# Shaping an antibody interface with a Streptomyces dehydratase

Target, hydroxymyristoyl-ACP dehydratase from Streptomyces: MSAASPLGATELIRSGPSGAATAFDVPDDDPSIAGHYPGFNLMPGVYLVEAVDRTVRQWAGPGNEVELAALDRCRFHSPVHPGERVFADVSVERSASGLLCSAAVVTNRGRVADIRLRYRRKESP

Starting antibody Fv: VH: QVQLQQSGPELVKPGASVKMSCKASGYTFTDALIGWVKQRTGQGLEWIGEINPFNGGIYYNEKFKDKATLTADKSSNTAYMQLSSLTSEDSAVYFCARVSYPPPFSMDYWGQGTTVTVSS VL: DIELTQSPASLSASVGETVTITCRASGNVVEYLAWYQQKQGKSPQLLVYKASNLADGVPSRFSGSGSGTQYSLKINSLQPEDFGSYYCQHVFHKLPLTFGGGTKLEIK

A model of the two together, with the target as the first chain:
Amino acid sequence: MSAASPLGATELIRSGPSGAATAFDVPDDDPSIAGHYPGFNLMPGVYLVEAVDRTVRQWAGPGNEVELAALDRCRFHSPVHPGERVFADVSVERSASGLLCSAAVVTNRGRVADIRLRYRRKESP
Amino acid sequence: QVQLQQSGPELVKPGASVKMSCKASGYTFTDALIGWVKQRTGQGLEWIGEINPFNGGIYYNEKFKDKATLTADKSSNTAYMQLSSLTSEDSAVYFCARVSYPPPFSMDYWGQGTTVTVSS
Amino acid sequence: DIELTQSPASLSASVGETVTITCRASGNVVEYLAWYQQKQGKSPQLLVYKASNLADGVPSRFSGSGSGTQYSLKINSLQPEDFGSYYCQHVFHKLPLTFGGGTKLEIK
Repeated sequence: MSAASPLGATELIRSGPSGAATAFDVPDDDPSIAGHYPGFNLMPGVYLVEAVDRTVRQWAGPGNEVELAALDRCRFHSPVHPGERVFADVSVERSASGLLCSAAVVTNRGRVADIRLRYRRKESP
Repeated sequence: QVQLQQSGPELVKPGASVKMSCKASGYTFTDALIGWVKQRTGQGLEWIGEINPFNGGIYYNEKFKDKATLTADKSSNTAYMQLSSLTSEDSAVYFCARVSYPPPFSMDYWGQGTTVTVSS
Repeated sequence: DIELTQSPASLSASVGETVTITCRASGNVVEYLAWYQQKQGKSPQLLVYKASNLADGVPSRFSGSGSGTQYSLKINSLQPEDFGSYYCQHVFHKLPLTFGGGTKLEIK
């Protein structure tokens, strides 16, 4: 993941046994967006993958470490701009080998990404 | 079969409290949220809040934050709602419903409702 | 809060007709919108989730559509069991969750 993320802190909207929903602010005046991509005032799609990854880790909680094993699908429909609020809707399916996570990433303008991540668990219950 | 069985009707006096139950069966209780909805006679639906039985997280409609208290008991697969300081405005049918993934966040199975009547 | 405005508030129709009920949101609900049917004296039942997906066991004569702030539930070829009240609900990114005011569908 990048060393400097334009995403604000993870705000948990809801958490359930099979997924979670979160929000992230992208500040209007974030110098990391302006400084990383001169001439573009857009948040790159990799940060949407980060939003989903943070949501999965928030859902899993402390002491329940997971390891990202694959990016099974990443489809980006539109960029995110500074000052927007990003919402991640993550569904988690447990399997014998770990977790399958399907996510929709949305803003008030609509769906901006569909992301599917696969995780491997590192801990036994 | 997913089922939500609610406790029976309550006739109570103003100022009292009432605690109603919602017993879940046919699925793993901690795999979904339980939401609560108010419906006054001949009126629409009003979301009260929801509880996550897995971690105890609770989300209230601010309107009901001082009126309703949501709890859940994993050992009995039962969610509870307590209403306090009852007034005639609280006379209604109260539903519990399962909120699951997937489908995301929709109330896919509902209890039969608990009627609360507050009489002076 | 997101306010959902349903239209019409009541509707009379005959068996076999096609009807459409609308739900307008005061803010973008991004297709996170559900539709419920409530027959008189009964609990609500989920019809449509995520704007356009039919819940299990719901007949194909029901369909949901919409995006942004404007959503619709369409019922083709009304049957006697379709009469009752219909509610939309937004279900995701802004609390409190809210229901529309309802649409009562009556037999003509």

The site spans the target's strand and loop from Leu12 to Ala21, the strand carrying Phe87 and Asp89, and the stretch from Ala104 to Arg111. Binder residues are marked HC (heavy chain) or LC (light chain) and numbered sequentially along each chain; unmarked residues are the target's. All structures and binding effects here are computed, not measured.

## Around the Arg14 strand

HC Leu33 rests against Arg14, while HC Tyr101 touches Gly19 and hydrogen-bonds to Asp89. Is changing HC leucine 33 to phenylalanine and HC tyrosine 101 to leucine worth prioritizing?

Prediction: No, expected binding falls sharply. The candidate has no reliable docking position, so contacts cannot show which change is responsible.

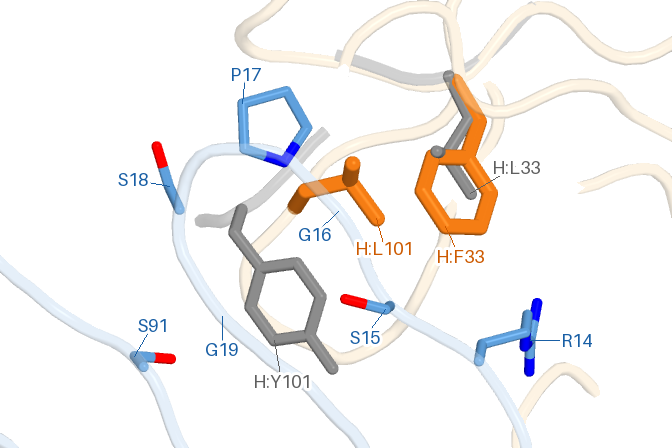
HC leucine 33 to phenylalanine and HC tyrosine 101 to leucine, overlaid on the earlier pose near Arg14 and Gly19, with old side chains gray, new ones orange and target residues blue. Each close-up shows one of several predicted models, with close polar atoms joined by dashes; the description keeps to bonds found in a majority of the models.

HC Phe54 has no stable contact. Is the target held less tightly after changing HC phenylalanine 54 to tryptophan and HC tyrosine 101 to isoleucine?

Prediction: Yes, far less tightly, again without a dependable pose. Both candidates remove the ring at HC 101, which may matter, though neither tests that alone.

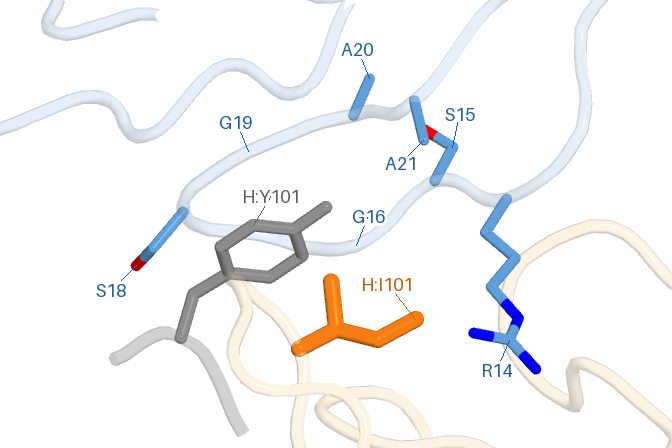
HC tyrosine 101 to isoleucine, near Arg14 and Gly19.

Gain, loss or no change from HC leucine 33 to asparagine, at the contact with Arg14?

Prediction: Gain, and this becomes the working design. HC Asn33 hydrogen-bonds to the Ser15 backbone, and HC Asn52 now meets Gly16. A small amide probably suits this exposed backbone better than a hydrocarbon does.

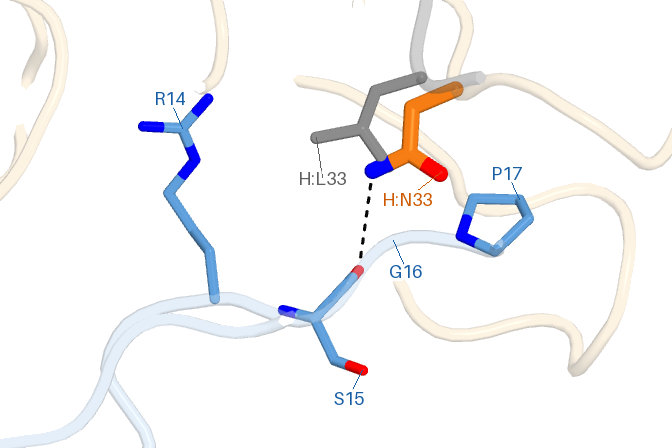
HC leucine 33 to asparagine, beside Arg14 and Ser15.

HC Asn33 now bonds to Ser15, and LC Leu95 touches Arg14. Is changing HC asparagine 33 to phenylalanine and LC leucine 95 to glutamine affinity-enhancing, affinity-reducing or neutral?

Prediction: Strongly affinity-reducing, with no trustworthy pose. Phenylalanine cannot make the side-chain hydrogen bond, although the LC change may also contribute.

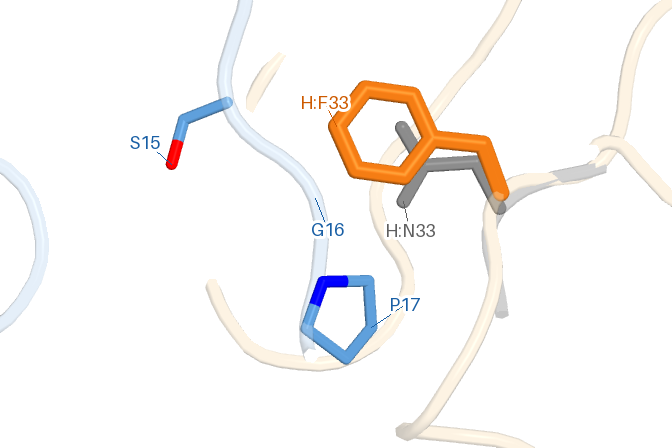
HC asparagine 33 to phenylalanine, overlaid on the earlier pose by Ser15 and Gly16.

## The Ser15 backbone and Asp89

HC Tyr59 lies against Arg14 and bonds to the Ser15 backbone; LC Tyr32 bonds to Asp89. Does changing HC tyrosine 59 to threonine and LC tyrosine 32 to phenylalanine deserve priority?

Prediction: No, modelled binding falls. HC Thr59 only grazes Ile13, LC Phe32 rests on Val106, and HC Asn52 loses its bond to Ser15. The missing hydrogen bonds are a plausible cause.

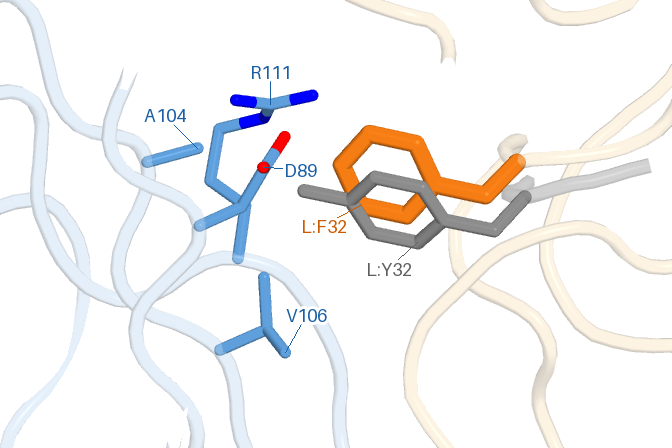
LC tyrosine 32 to phenylalanine, near Asp89 and Val106.

Does changing HC asparagine 33 to lysine, at the Ser15 backbone, loosen the hold?

Prediction: Yes, greatly, and no credible pose emerges. Polarity alone seems insufficient: lysine may be too long, or repelled by nearby Arg14.

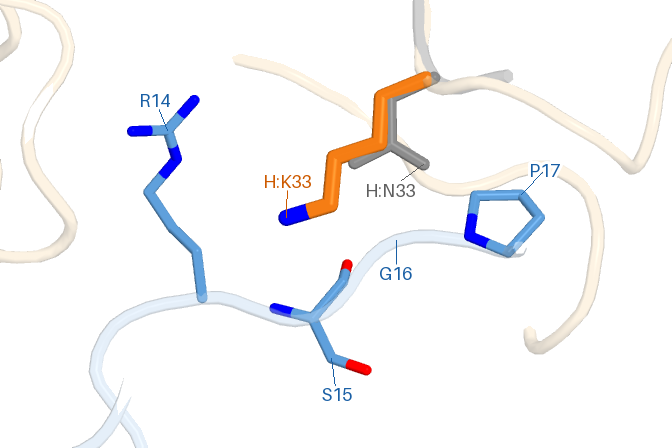
HC asparagine 33 to lysine, overlaid on the earlier pose by Arg14 and Ser15.

## The CDR3 loops and the strand faces

HC Pro104 brushes Asp89, while LC Phe92 covers Ala21, Phe87, Ala88, Asp89 and Val106. Gain, loss or no change from HC proline 104 to threonine with LC phenylalanine 92 to tryptophan?

Prediction: Loss. HC Thr104 makes no lasting contact. LC Trp92 keeps Phe87 and Val106 but trades the rest for Thr107 and Asn108, suggesting that the larger ring fits the original spot poorly.

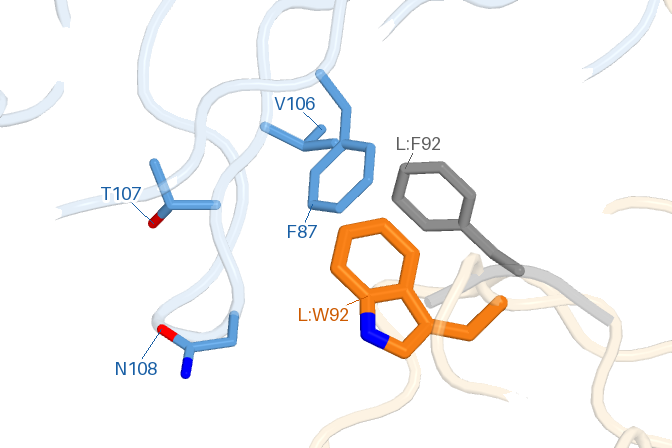
LC phenylalanine 92 to tryptophan near Phe87, Val106 and Asn108, with the old binder overlaid on the new pose.

HC Pro103 has no regular contact, and HC Phe105 touches Arg14 and Ala21. How would you classify HC proline 103 to lysine with HC phenylalanine 105 to tryptophan?

Prediction: Affinity-enhancing; both changes enter the working design. HC Trp105 keeps the old contacts, adds Gly19 and Ala20, and hydrogen-bonds to Asp89. Its broad ring and NH donor offer the likelier explanation, since HC Lys103 stays out of steady contact, but neither change is tested alone.

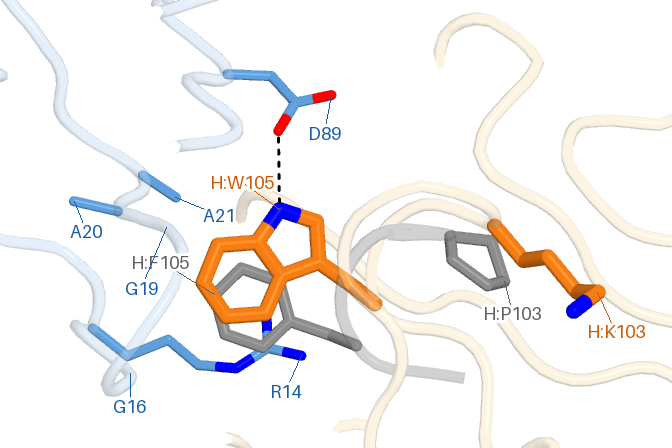
HC phenylalanine 105 to tryptophan and HC proline 103 to lysine, with Arg14, Ala21 and Asp89.

## Around the Pro17 and Asn108 loops

HC Asn52 sits against Gly16 and Pro17, and LC Tyr32 bonds to Asp89. Should you prioritize HC asparagine 52 to glutamate with LC tyrosine 32 to leucine?

Prediction: No, computed binding drops steeply. HC Glu52 shifts to Ser15 and Gly16, and LC Leu32 hardly reaches Asp89. A new salt bridge between LC Glu31 and Arg111 apparently cannot offset the lost hydrogen bond and packing.

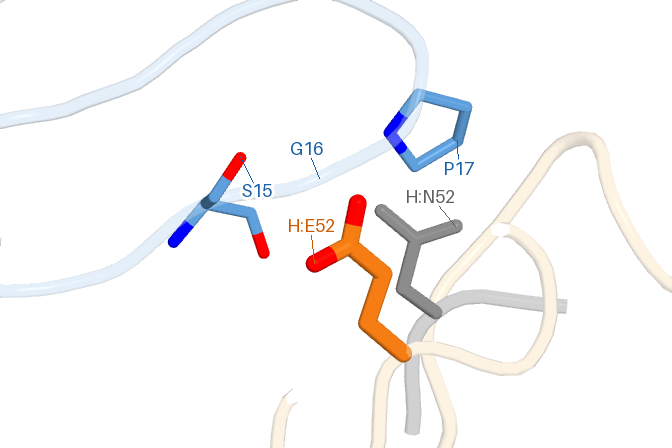
HC asparagine 52 to glutamate, beside Ser15, Gly16 and Pro17.

HC Thr30 skims Pro17, and LC Asn28 bonds to the Asn108 backbone. Is binding weaker after changing HC threonine 30 to valine and LC asparagine 28 to serine?

Prediction: No, about equally tight, and neither change is kept. HC Val30 remains peripheral, while LC Ser28 preserves the bond, so either small polar residue seems adequate there.

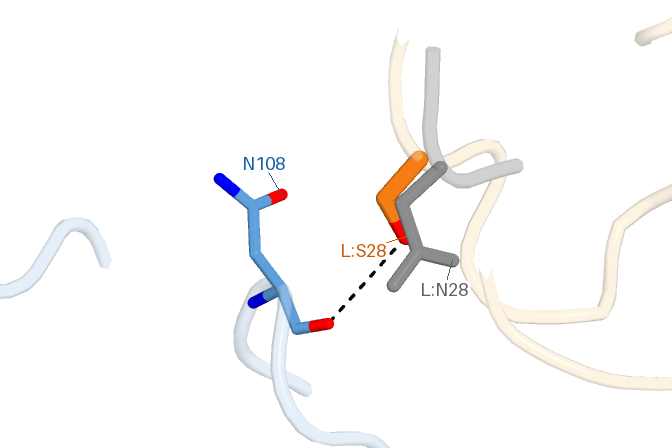
LC asparagine 28 to serine, beside Asn108.

## The heavy-chain loops from Arg14 to Ser91

HC Tyr101 now lies along Gly16 to Gly19, and HC Pro104 brushes Asp89. Gain, loss or no change from HC tyrosine 101 to phenylalanine with HC proline 104 to isoleucine?

Prediction: Gain, and both are carried forward. HC Phe101 settles over Arg14, Ser15 and Gly16, and HC Pro102 picks up Ser18 and Ser91. HC Ile104 has no consistent contact but may reshape the loop, so the credit cannot be assigned.

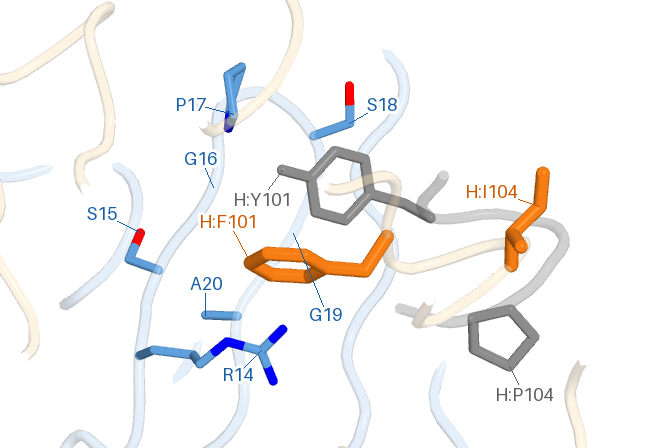
HC tyrosine 101 to phenylalanine and HC proline 104 to isoleucine, with target residues Arg14 to Ala20.

HC Asn33 bonds to Ser15; HC Trp105 touches Arg14 and Ala21 and bonds to Asp89. Is HC asparagine 33 to leucine with HC tryptophan 105 to tyrosine enhancing, reducing or neutral?

Prediction: Strongly affinity-reducing. HC Tyr105 keeps only Asp89, and neither HC Leu33 nor HC Asn52 bonds to Ser15. The thinner hold on that strand probably explains the drop.

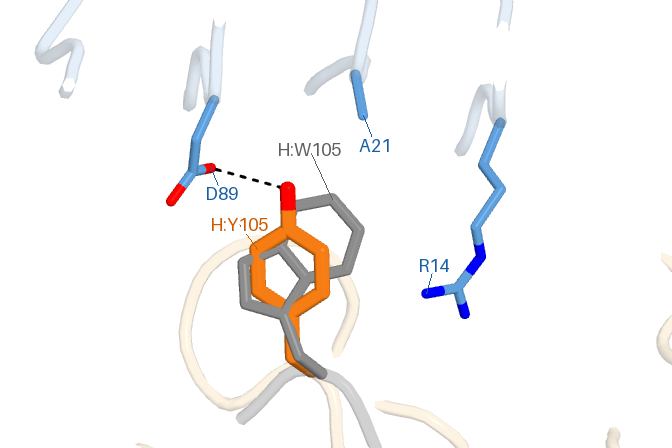
HC tryptophan 105 to tyrosine, with Arg14, Ala21 and Asp89.

HC Phe101 covers Arg14 to Gly16, and HC Pro102 meets Ser18, Gly19, Val90 and Ser91. Would you prioritize HC phenylalanine 101 to tyrosine with HC proline 102 to glycine?

Prediction: No, expected binding falls. HC Tyr101 adds a hydrogen bond to Arg14, but HC Gly102 scarcely contacts Asp89 and Ser91. Losing proline's packing and rigidity may outweigh the new bond.

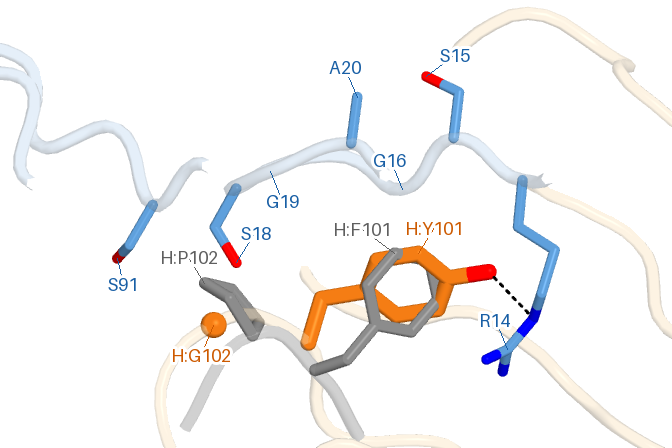
HC phenylalanine 101 to tyrosine and HC proline 102 to glycine, near Arg14, Gly19 and Ser91.

HC Asp31 lightly touches Pro17. Is the target bound less tightly after changing HC aspartate 31 to phenylalanine?

Prediction: Yes, less tightly. HC Phe31 merely grazes Pro17 and Ser18, and LC Lys50 gains a salt bridge with Asp89. These contacts do not explain the decline.

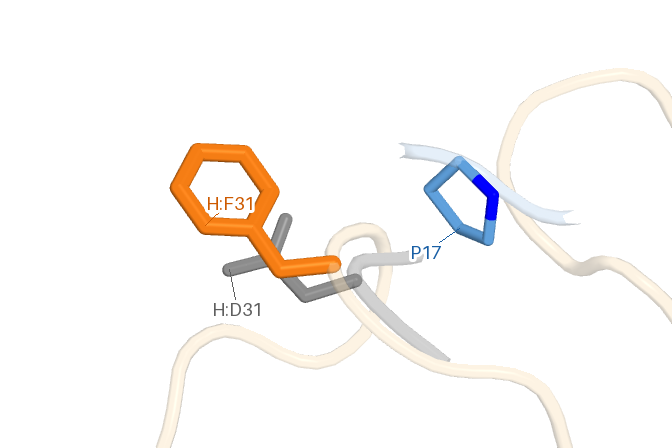
HC aspartate 31 to phenylalanine, beside Pro17.

## What the target favors

The best design carries HC Asn33, Phe101, Lys103, Ile104 and Trp105 with the original light chain. It is predicted to bind far better than the start, with a confidently modelled interface.

Final sequence: VH: QVQLQQSGPELVKPGASVKMSCKASGYTFTDANIGWVKQRTGQGLEWIGEINPFNGGIYYNEKFKDKATLTADKSSNTAYMQLSSLTSEDSAVYFCARVSFPKIWSMDYWGQGTTVTVSS VL: DIELTQSPASLSASVGETVTITCRASGNVVEYLAWYQQKQGKSPQLLVYKASNLADGVPSRFSGSGSGTQYSLKINSLQPEDFGSYYCQHVFHKLPLTFGGGTKLEIK

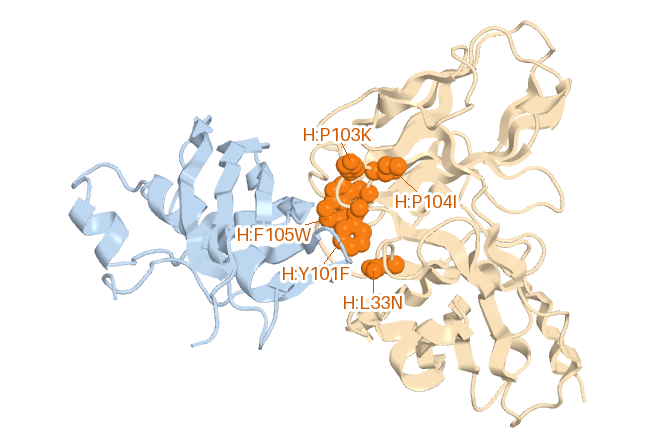
The final complex, with the target pale blue, the binder pale orange and changed side chains as orange spheres.

The predictions favor hydrogen-bonding side chains around the Ser15 backbone, supplied by HC Asn33, Asn52 and Tyr59. Arg14 takes a salt bridge from HC Glu50 and packing from the rings of HC Phe101 and Trp105. Asp89 suits aromatic donors, HC Trp105 and LC Tyr32. LC Phe92 covers Ala21 and Phe87, and HC Pro102 spans Ser18 to Ser91.

They disfavor lysine or hydrophobic residues at HC 33 and phenylalanine at HC 31. On evidence from paired changes only, they also argue against aliphatic residues at HC 101, glycine at HC 102, tryptophan at LC 92, and giving up the tyrosines at HC 59 and LC 32.